Biochemist: What surface does the binder cover on the target, a flowering-plant homolog of the pre-rRNA-processing protein TSR2? These are the sequences.

Target: MLLLEEGVSIVFSQWTALQMAIAEEGYSCSCDRKYQDLISSILSWFNQSKESLYIDDLENLLDDSLVHSFGVVTEDGSIEEVAEQLMIFHEDLLQGNHASIEKLRKAGSTTDVLSRSKQITLDNSN

Starting nanobody: DVQLQASGGGSVQAGGSLRLSCVASQNLSEHMILGWYRQVPGSQRERVALIFRESIKYAGSVEGRFTISRDNAKNSIYLQMNNLKPEDSAVYYCRALGIDTYWGQGTQVTVSS

Structure prediction before any mutation:
């Protein structure tokens, strides 16, 4: 669960459409709540009872969240890319392999300041 | 390290069919997402189809006309393309996504009206 949440957070931090939507709202407390609610929804989706987890359903969940919570309609194919990354990351964790999280951590170590929730609360000095 | 070799492209008239093949140098893990993408010059590469475990997804523009499949014994991914349209013309790339991403070199599909 903690590794899954960390990985989802890193993937979202690199998701341009989502990060641009957050920036347009000016990093409000409401926007942070929407962001955390989205993360929670994804975690809940992955942890649902055993049935096949279809990537189509994950794509719909992501798209619905962007539209209804952030007012964004994506046209860049990023919904599909994000869904693929999340499915592979989850699959990797189910196999007991941590290579995916290690790779994400390296890619995310220079993450855009806008996407670092901890750094946002500590004042974004850039 | 996985190498992917795509083939099966060519020229056909609208309404025709083609079958793309993608052969991997190693066994493709069932835990990987396998797919076909296409790119028209000047545009971003777009997803055409994917297969992951029991999940299969198609782009809306090709649904009902294209079928993705895999053959684990031959380490291969296929894209059967029926009722082709001029707008299907593109370079088609196969992709295997696991911890790392592997792409085929592409195969050209040209559909004339």
């Amino acid at each position: 669960m903690l590794l899954l949440e960390e990985g989802v957070s890193i993937v979202f931090s690199q998701w341009t459409a989502l990060q641009m939507a957050i920036a347009e709202e000016g990093y409000s407390c409401s926007c942070d709540r929407k962001y955390q609610d989205l993360i929670s929804s994804i975690l809940s989706w992955f942890n649902q009872s055993k049935e096949s987890l279809y990537i189509d359903d994950l794509e719909n969940l992501l798209d619905d969240s962007l539209v209804h919570s952030f007012g964004v309609v994506t046209e860049d194919g990023s919904i599909e890319e994000v869904a693929e990354q999340l499915m592979i990351f989850h699959e990797d964790l189910l196999q007991g392999n941590h290579a995916s999280i290690e790779k994400l951590r390296k890619a995310g170590s220079t993450t855009d300041v806008l996407s670092r929730s901890k750094q946002i609360t500590l004042d974004n000095s850039n | 390290d996985v190498q992917l070799q795509a083939s099966g492209g060519g020229s056909v008239q609208a309404g025709g069919s083609l079958r793309l093949s993608c052969v991997a140098s190693q066994n493709l893990s069932e835990h990987m997402i396998l797919g076909w993408y296409r790119q028209v010059p000047g545009s971003q590469r777009e997803r055409v189809a994917l297969i992951f475990r029991e999940s299969i997804k198609y782009a809306g523009s090709v649904e009902g006309r294209f079928t993705i499949s895999r053959d684990n014994a031959k380490n291969s991914i296929y894209l059967q393309m029926n009722n082709l349209k001029p707008e299907d013309s593109a370079v088609y790339y196969c992709r295997a996504l696991g911890i790392d991403t592997y792409w085929g070199q592409g195969t050209q599909v040209t559909v004339s009206s």

Structural biologist: A mostly helical surface, where the target's Ile55, Met87 and Ile88 lie among acidic residues such as Glu59, Glu84, Glu91 and Asp92. Computation, rather than measurement, supplies every structure and every verdict on whether binding rises, falls or holds. Numbering is sequential along each chain, without an antibody scheme.

Biochemist: The first trial puts p.Arg53Gln in the binder's CDR2 and p.Asp100Phe in its CDR3, replacing salt bridges to the target's Glu91 and Lys103. What happens?

Structural biologist: The variant is far inferior by the score to the starting design, which remains the baseline, our running best. No reliable binding mode emerges. Losing two charge pairs could explain that, though their effects cannot be separated.

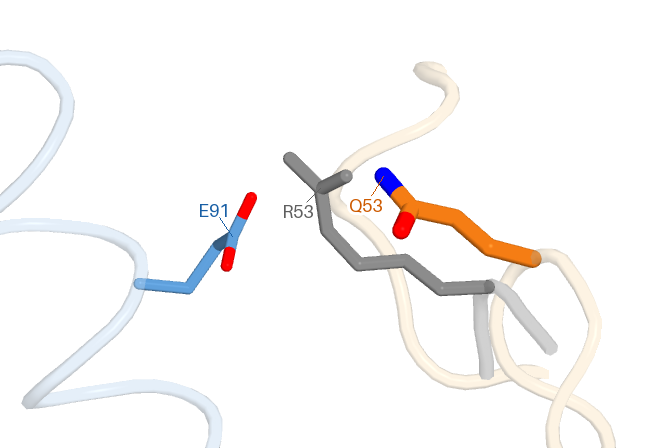
The p.Arg53Gln mutation near target Glu91, overlaid on the earlier pose, with the old side chain gray, the new one orange and target residues blue. Here and below, any dashes link polar atoms that lie close in one sampled model; the discussion ignores those that don't recur across predictions.

Biochemist: What about p.Glu54Pro with p.Ser55His in CDR2? Glu54 hydrogen-bonds to the target's Ser52, while Ser55 grazes its Tyr54 and Ile55.

Structural biologist: That pair is superior by the score and enters the baseline. Pro54 rests against target Glu51, and His55 contacts Glu51 and Tyr54, hydrogen-bonding to the Glu51 backbone. The closer fit may outweigh two losses: binder Lys57's salt bridge to Glu59 and binder Ile99's contact with Asp92.

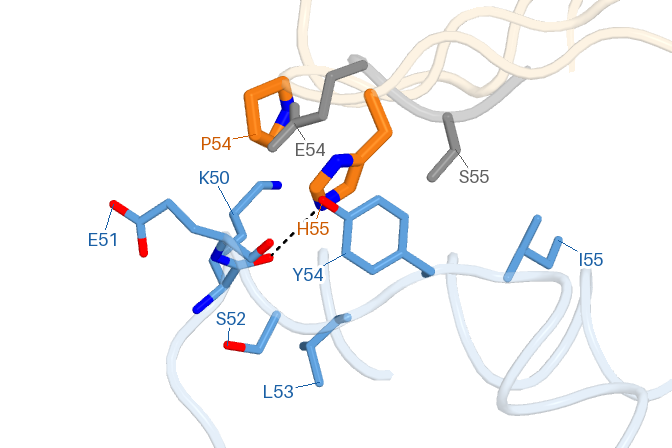
The p.Glu54Pro and p.Ser55His mutations beside target residues Lys50 through Ile55.

Biochemist: Now p.His31Gln in CDR1, with p.Pro54Thr. His31 packs against and hydrogen-bonds to the target's Glu91 and Gln95; Pro54 touches its Glu51.

Structural biologist: By the score, this is far inferior, and the complex cannot be modelled with confidence. Glutamine lacks histidine's flat ring and threonine lacks proline's backbone constraint, so either might be responsible.

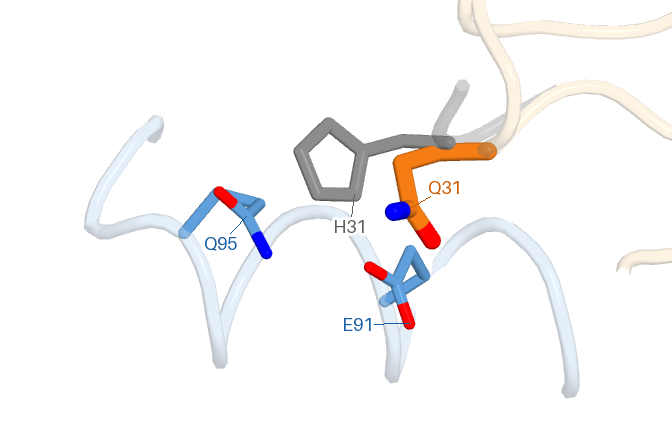
The p.His31Gln mutation with target Glu91 and Gln95.

Biochemist: And p.Leu50Ile in CDR2 with p.Ile99Thr in CDR3? Leu50 lies against target Ile55. Ile99 touches target Ala99 and makes a backbone hydrogen bond with Lys103.

Structural biologist: Both are carried forward, as the result is superior by the score. Ile50 still meets Ile55. Thr99 keeps its predecessor's contacts and adds a hydrogen bond to target Asp92, although binder His55 stops packing against Glu51. A hydroxyl plausibly suits that acidic neighbor, but Ile50 may contribute too.

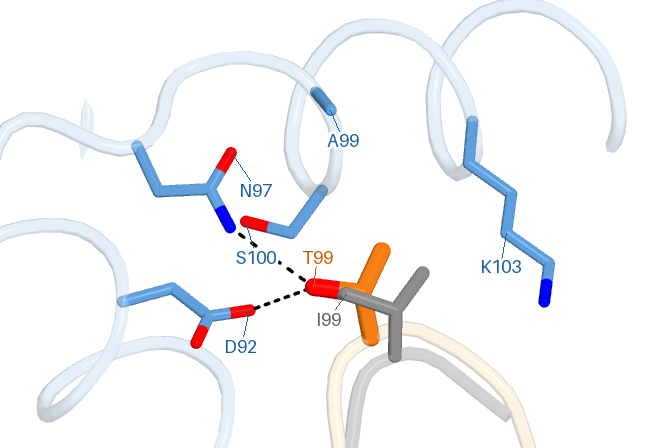
The p.Ile99Thr mutation among target Asp92, Asn97, Ala99, Ser100 and Lys103.

Biochemist: Suppose we make p.His31Asn and p.His55Ser, replacing the rings that meet the target's Glu91 and Gln95 at one site and Tyr54 at the other.

Structural biologist: The design becomes far inferior by the score. Asn31 touches Glu91 but forms neither hydrogen bond, Ser55 only brushes Tyr54, and binder Phe52 loses Glu91. Both replacements may be too short for their partners.

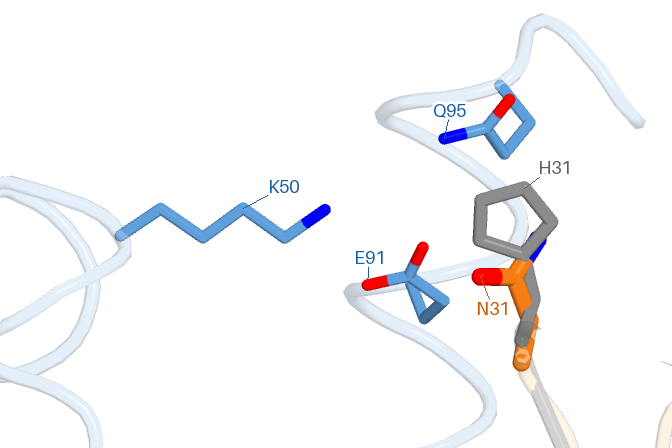
The p.His31Asn mutation near target Lys50, Glu91 and Gln95.

Biochemist: How do p.Ile50Glu and p.Thr99His fare? Ile50 contacts target Ile55, and Thr99 engages target Asp92, Ala99 and Lys103.

Structural biologist: They are far inferior by the score, with no dependable placement on the target. Glutamate would put a charge against a hydrophobic residue on an already acidic surface, and histidine may not fit where threonine does. The blame could lie with either.

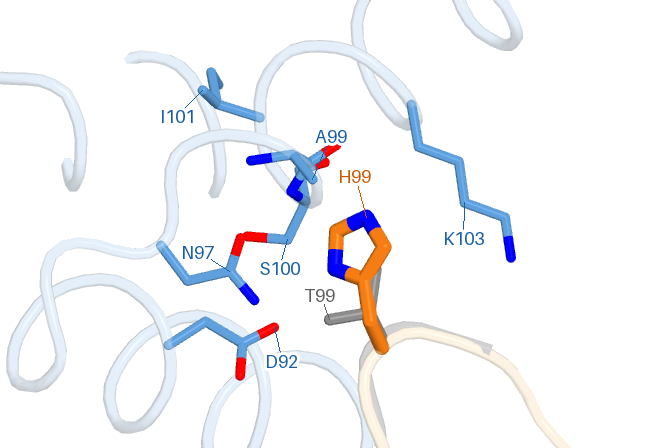
The p.Thr99His mutation, overlaid on the earlier pose, near target Asp92, Ala99 and Lys103.

Biochemist: Take p.Thr99Tyr alone, then. It exchanges the small residue that hydrogen-bonds to target Asp92 for a large one that also has a hydroxyl.

Structural biologist: Tyrosine is inferior by the score. It lies against the target's Ala99, Ser100 and Lys103 and retains the backbone bond, but the Asp92 bond disappears. The hydroxyl's position seems to matter more than extra packing.

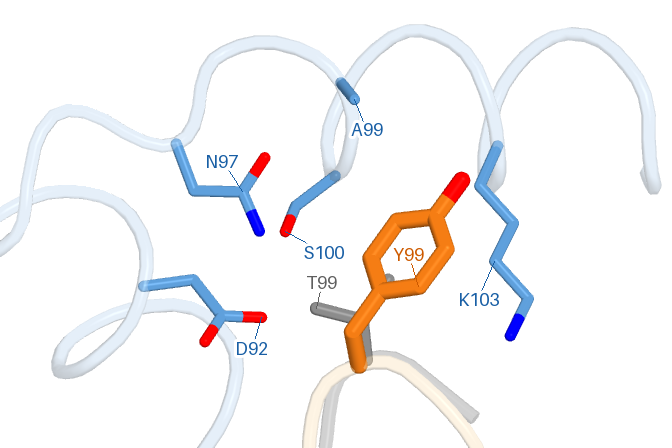
The p.Thr99Tyr mutation with target Asp92, Ala99, Ser100 and Lys103.

Biochemist: What does p.His31Arg do, bringing a positive charge to where histidine hydrogen-bonds to the target's Glu91 and Gln95?

Structural biologist: It comes out inferior by the score. Arg31 touches both residues, forming a salt bridge with Glu91 and a hydrogen bond with Gln95, so its own contacts do not explain this. Binder Phe52 loses Glu91, however, hinting that the longer side chain disturbs the local fit.

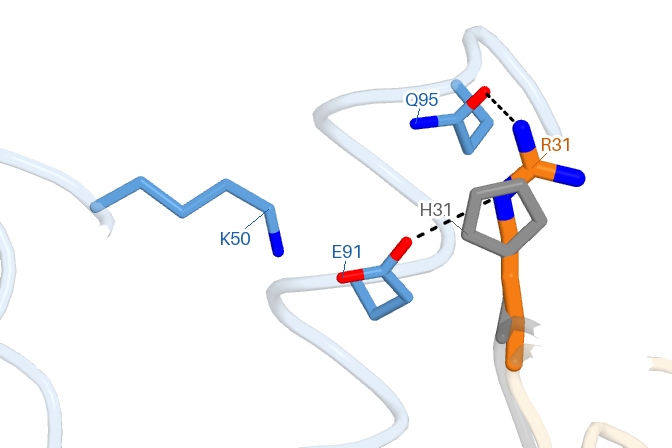
The p.His31Arg mutation beside target Lys50, Glu91 and Gln95.

Biochemist: In CDR3, consider p.Arg95Val with p.Gly98Tyr. Arg95 forms a salt bridge with target Glu84, and Gly98 just reaches target Ile88.

Structural biologist: That trial is far inferior by the score and yields no trustworthy pose. Valine cannot supply the charge pair, while tyrosine adds bulk and restricts the loop's backbone. Either could unsettle the interface.

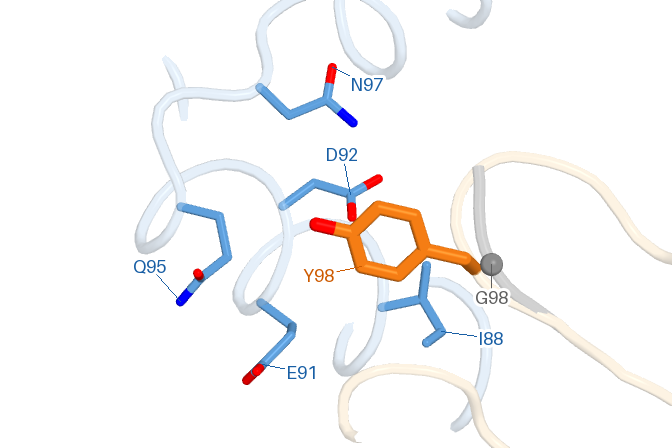
The p.Gly98Tyr mutation, overlaid on the earlier pose, near target Ile88, Glu91 and Asp92.

Biochemist: And if p.Gly98Tyr, at that light contact with target Ile88, accompanies p.Arg53Ser? In this baseline, Arg53 sits near the target's like-charged Lys50.

Structural biologist: The combination is inferior by the score, though less severely. Ser53 hardly touches Lys50. Tyr98 packs against target Ile88 and Asp92 and hydrogen-bonds to Asp92, while binder Thr99 loses that bond, so the two may compete. Since tyrosine can be accommodated here, the previous trial suggests Arg95 matters.

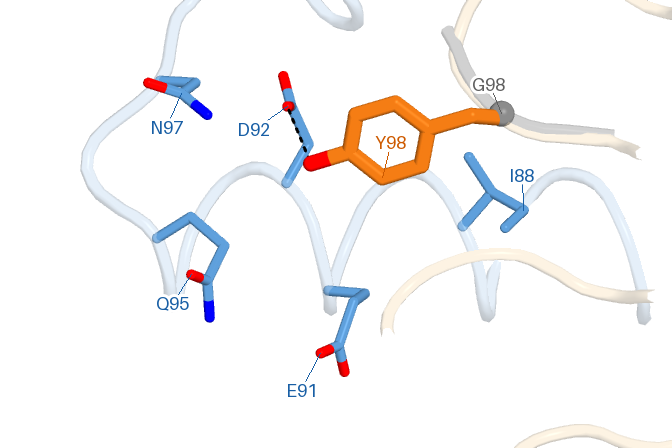
The p.Gly98Tyr mutation among target Ile88, Glu91, Asp92, Gln95 and Asn97.

Biochemist: What if p.Ile50Leu and p.His55Ser restore two starting residues? Ile50 currently contacts target Ile55, and His55 contacts target Tyr54.

Structural biologist: Going back is inferior by the score. Leu50 leaves Ile55 and only skims target Glu84, while Ser55 skims Tyr54 and Ile55. Binder Pro54 gains contacts with Ser52 and Tyr54, but binder Gln44 loses Asp76 and Phe52 loses Glu91. Together, the mutations appear to seat CDR2 less well.

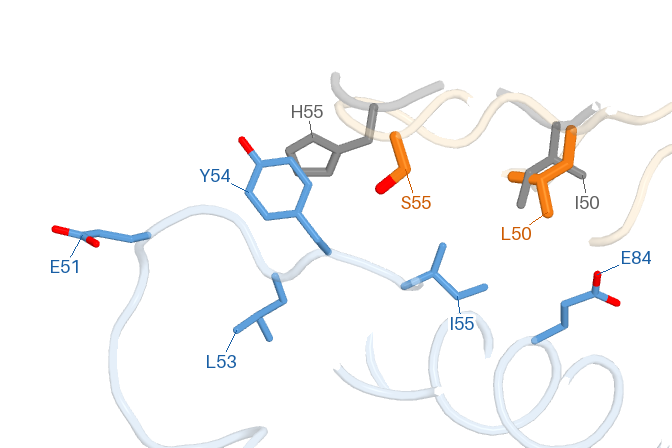
The p.Ile50Leu and p.His55Ser mutations near target Glu51, Tyr54, Ile55 and Glu84.

Biochemist: How about p.Thr99Glu? Threonine hydrogen-bonds to target Asp92, touches Ala99 and bonds through the backbone with Lys103.

Structural biologist: By the score, glutamate is inferior. It contacts Ala99 and Lys103 and gains a salt bridge with the lysine, but both hydrogen bonds go. The bridge apparently fails to compensate, and nearby Asp92 may repel the new charge.

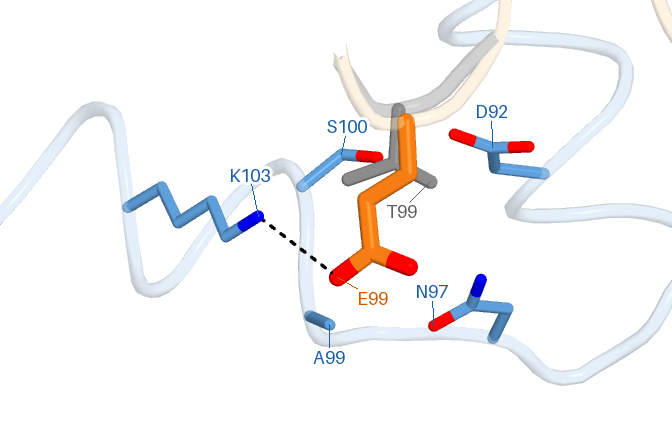
The p.Thr99Glu mutation with target Asp92, Ala99 and Lys103.

Biochemist: In CDR1, p.Ile33Met changes a residue lying against the target's Glu84 and Ile88. What follows?

Structural biologist: Methionine is superior by the score and joins the baseline. It keeps both partners, and binder Phe52 now reaches Ile88 too. Its flexible, unbranched side chain may let the hydrophobic residues settle together more snugly.

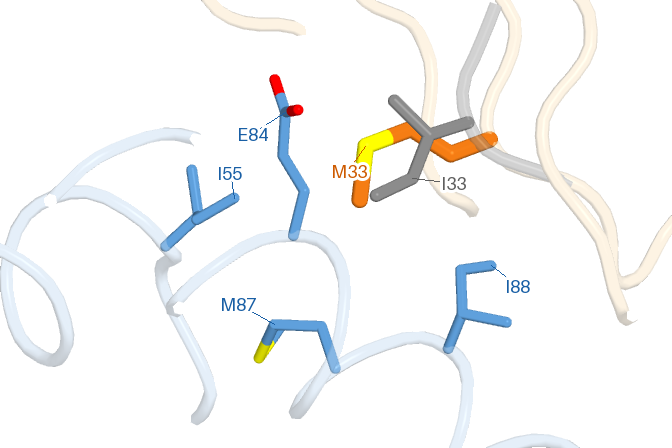
The p.Ile33Met mutation among target Ile55, Glu84, Met87 and Ile88.

Biochemist: Then there is p.Pro54Phe with p.Leu97Gly. Pro54 touches target Glu51, while Leu97, in CDR3, covers target Glu84 and Ile88.

Structural biologist: These leave the design far inferior by the score. Phe54 finds no stable partner and Gly97 scarcely reaches Ile88. Binder Phe52 also loses Ile88, and His55 loses its bond to the Glu51 backbone. Binder Arg53 gains contact with Lys50 and a salt bridge to Glu91, evidently too little to offset the lost packing.

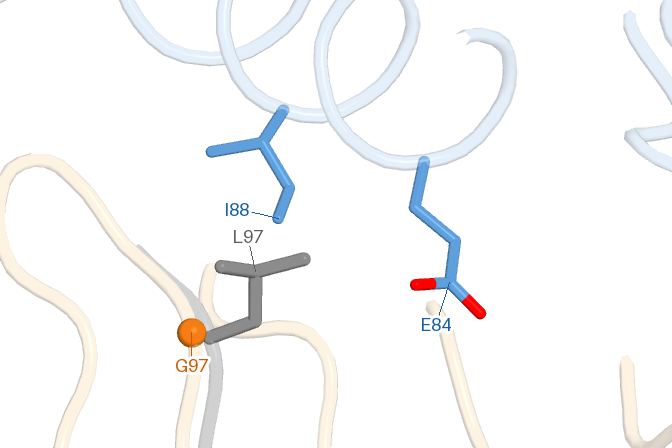
The p.Leu97Gly mutation with target Glu84 and Ile88.

Biochemist: What of p.Gly98Asn alone, where glycine makes only glancing contact with target Ile88?

Structural biologist: Asparagine proves inferior by the score. It does no more than graze Ile88 itself. Binder Arg53 gains a salt bridge to Glu91, but binder Leu97 loses Glu84 and Thr99 loses a hydrogen bond to target Asn97. Glycine may permit a loop shape that positions its neighbors well.

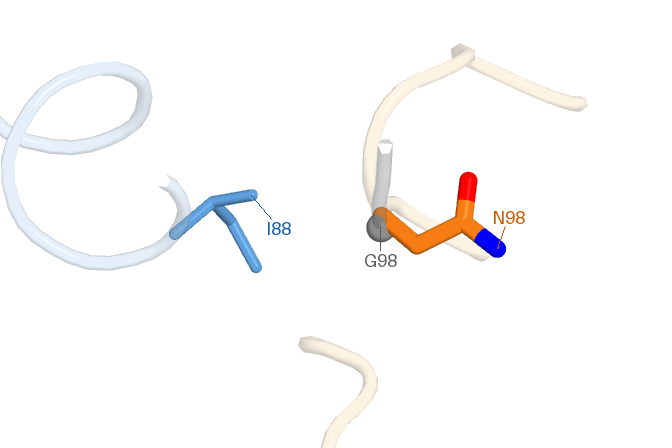
The p.Gly98Asn mutation beside target Ile88.

Biochemist: And p.Phe52Ile with p.His55Val in CDR2? Phe52 spans the target's Met87, Ile88 and Glu91, while His55 touches its Tyr54 and hydrogen-bonds to the Glu51 backbone.

Structural biologist: The pair is far inferior by the score, and no convincing arrangement is predicted. Smaller, branched side chains probably cover less than the rings do, and valine's cannot hydrogen-bond. Their separate effects are unknown.

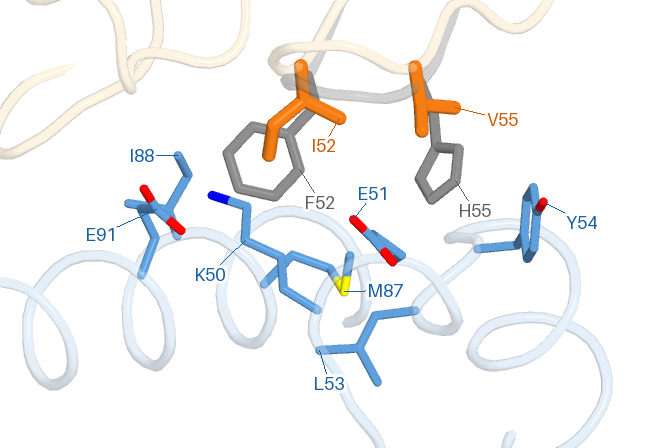
The p.Phe52Ile and p.His55Val mutations, overlaid on the earlier pose, near target Glu51, Tyr54, Met87, Ile88 and Glu91.

Biochemist: Which design is best overall?

Structural biologist: The one carrying p.Ile33Met, p.Leu50Ile, p.Glu54Pro, p.Ser55His and p.Ile99Thr. It is far superior to the start by the score, with a confidently predicted interface.

Its sequence: DVQLQASGGGSVQAGGSLRLSCVASQNLSEHMMLGWYRQVPGSQRERVAIIFRPHIKYAGSVEGRFTISRDNAKNSIYLQMNNLKPEDSAVYYCRALGTDTYWGQGTQVTVSS

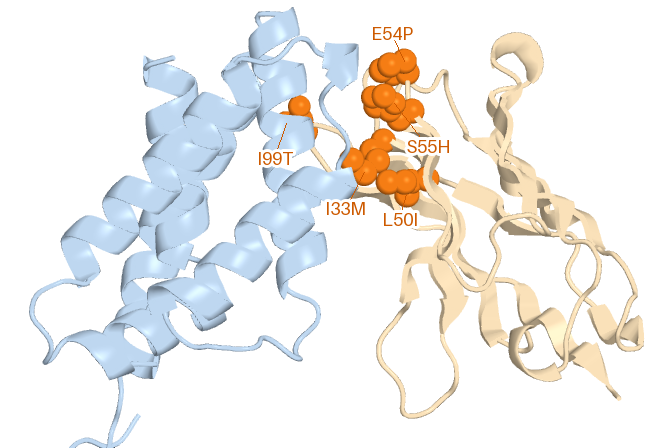
The whole final complex, with the target pale blue, the binder pale orange and side chains that differ from the start as orange spheres.

Biochemist: So what does this target want from a binder?

Structural biologist: The predictions favor hydrophobic cover from binder Met33, Ile50, Phe52 and Leu97 over the target's Ile55, Met87 and Ile88. Around that, they favor His31 hydrogen-bonding to target Glu91 and Gln95, Pro54 and His55 against target Glu51 and Tyr54, and small, polar Thr99 bonding to target Asp92, Asn97 and Ser100, with glycine before it.

The model also pairs binder Arg95 with Glu84, Lys57 with Asp56, and Asp100 with Lys103. In the framework, Arg47 bridges to target Glu59 and Glu84, and Tyr37 hydrogen-bonds to Glu84, though no trial probes those two binder residues.

The predictions argue against bulk or negative charge at binder position 99 and against replacing His31 or Gly98. Paired mutations add more tentative warnings against charging position 50, removing Arg95 or shrinking Phe52, His55 or Leu97. On this surface, a new salt bridge is not expected to strengthen binding if it costs existing packing and hydrogen bonds.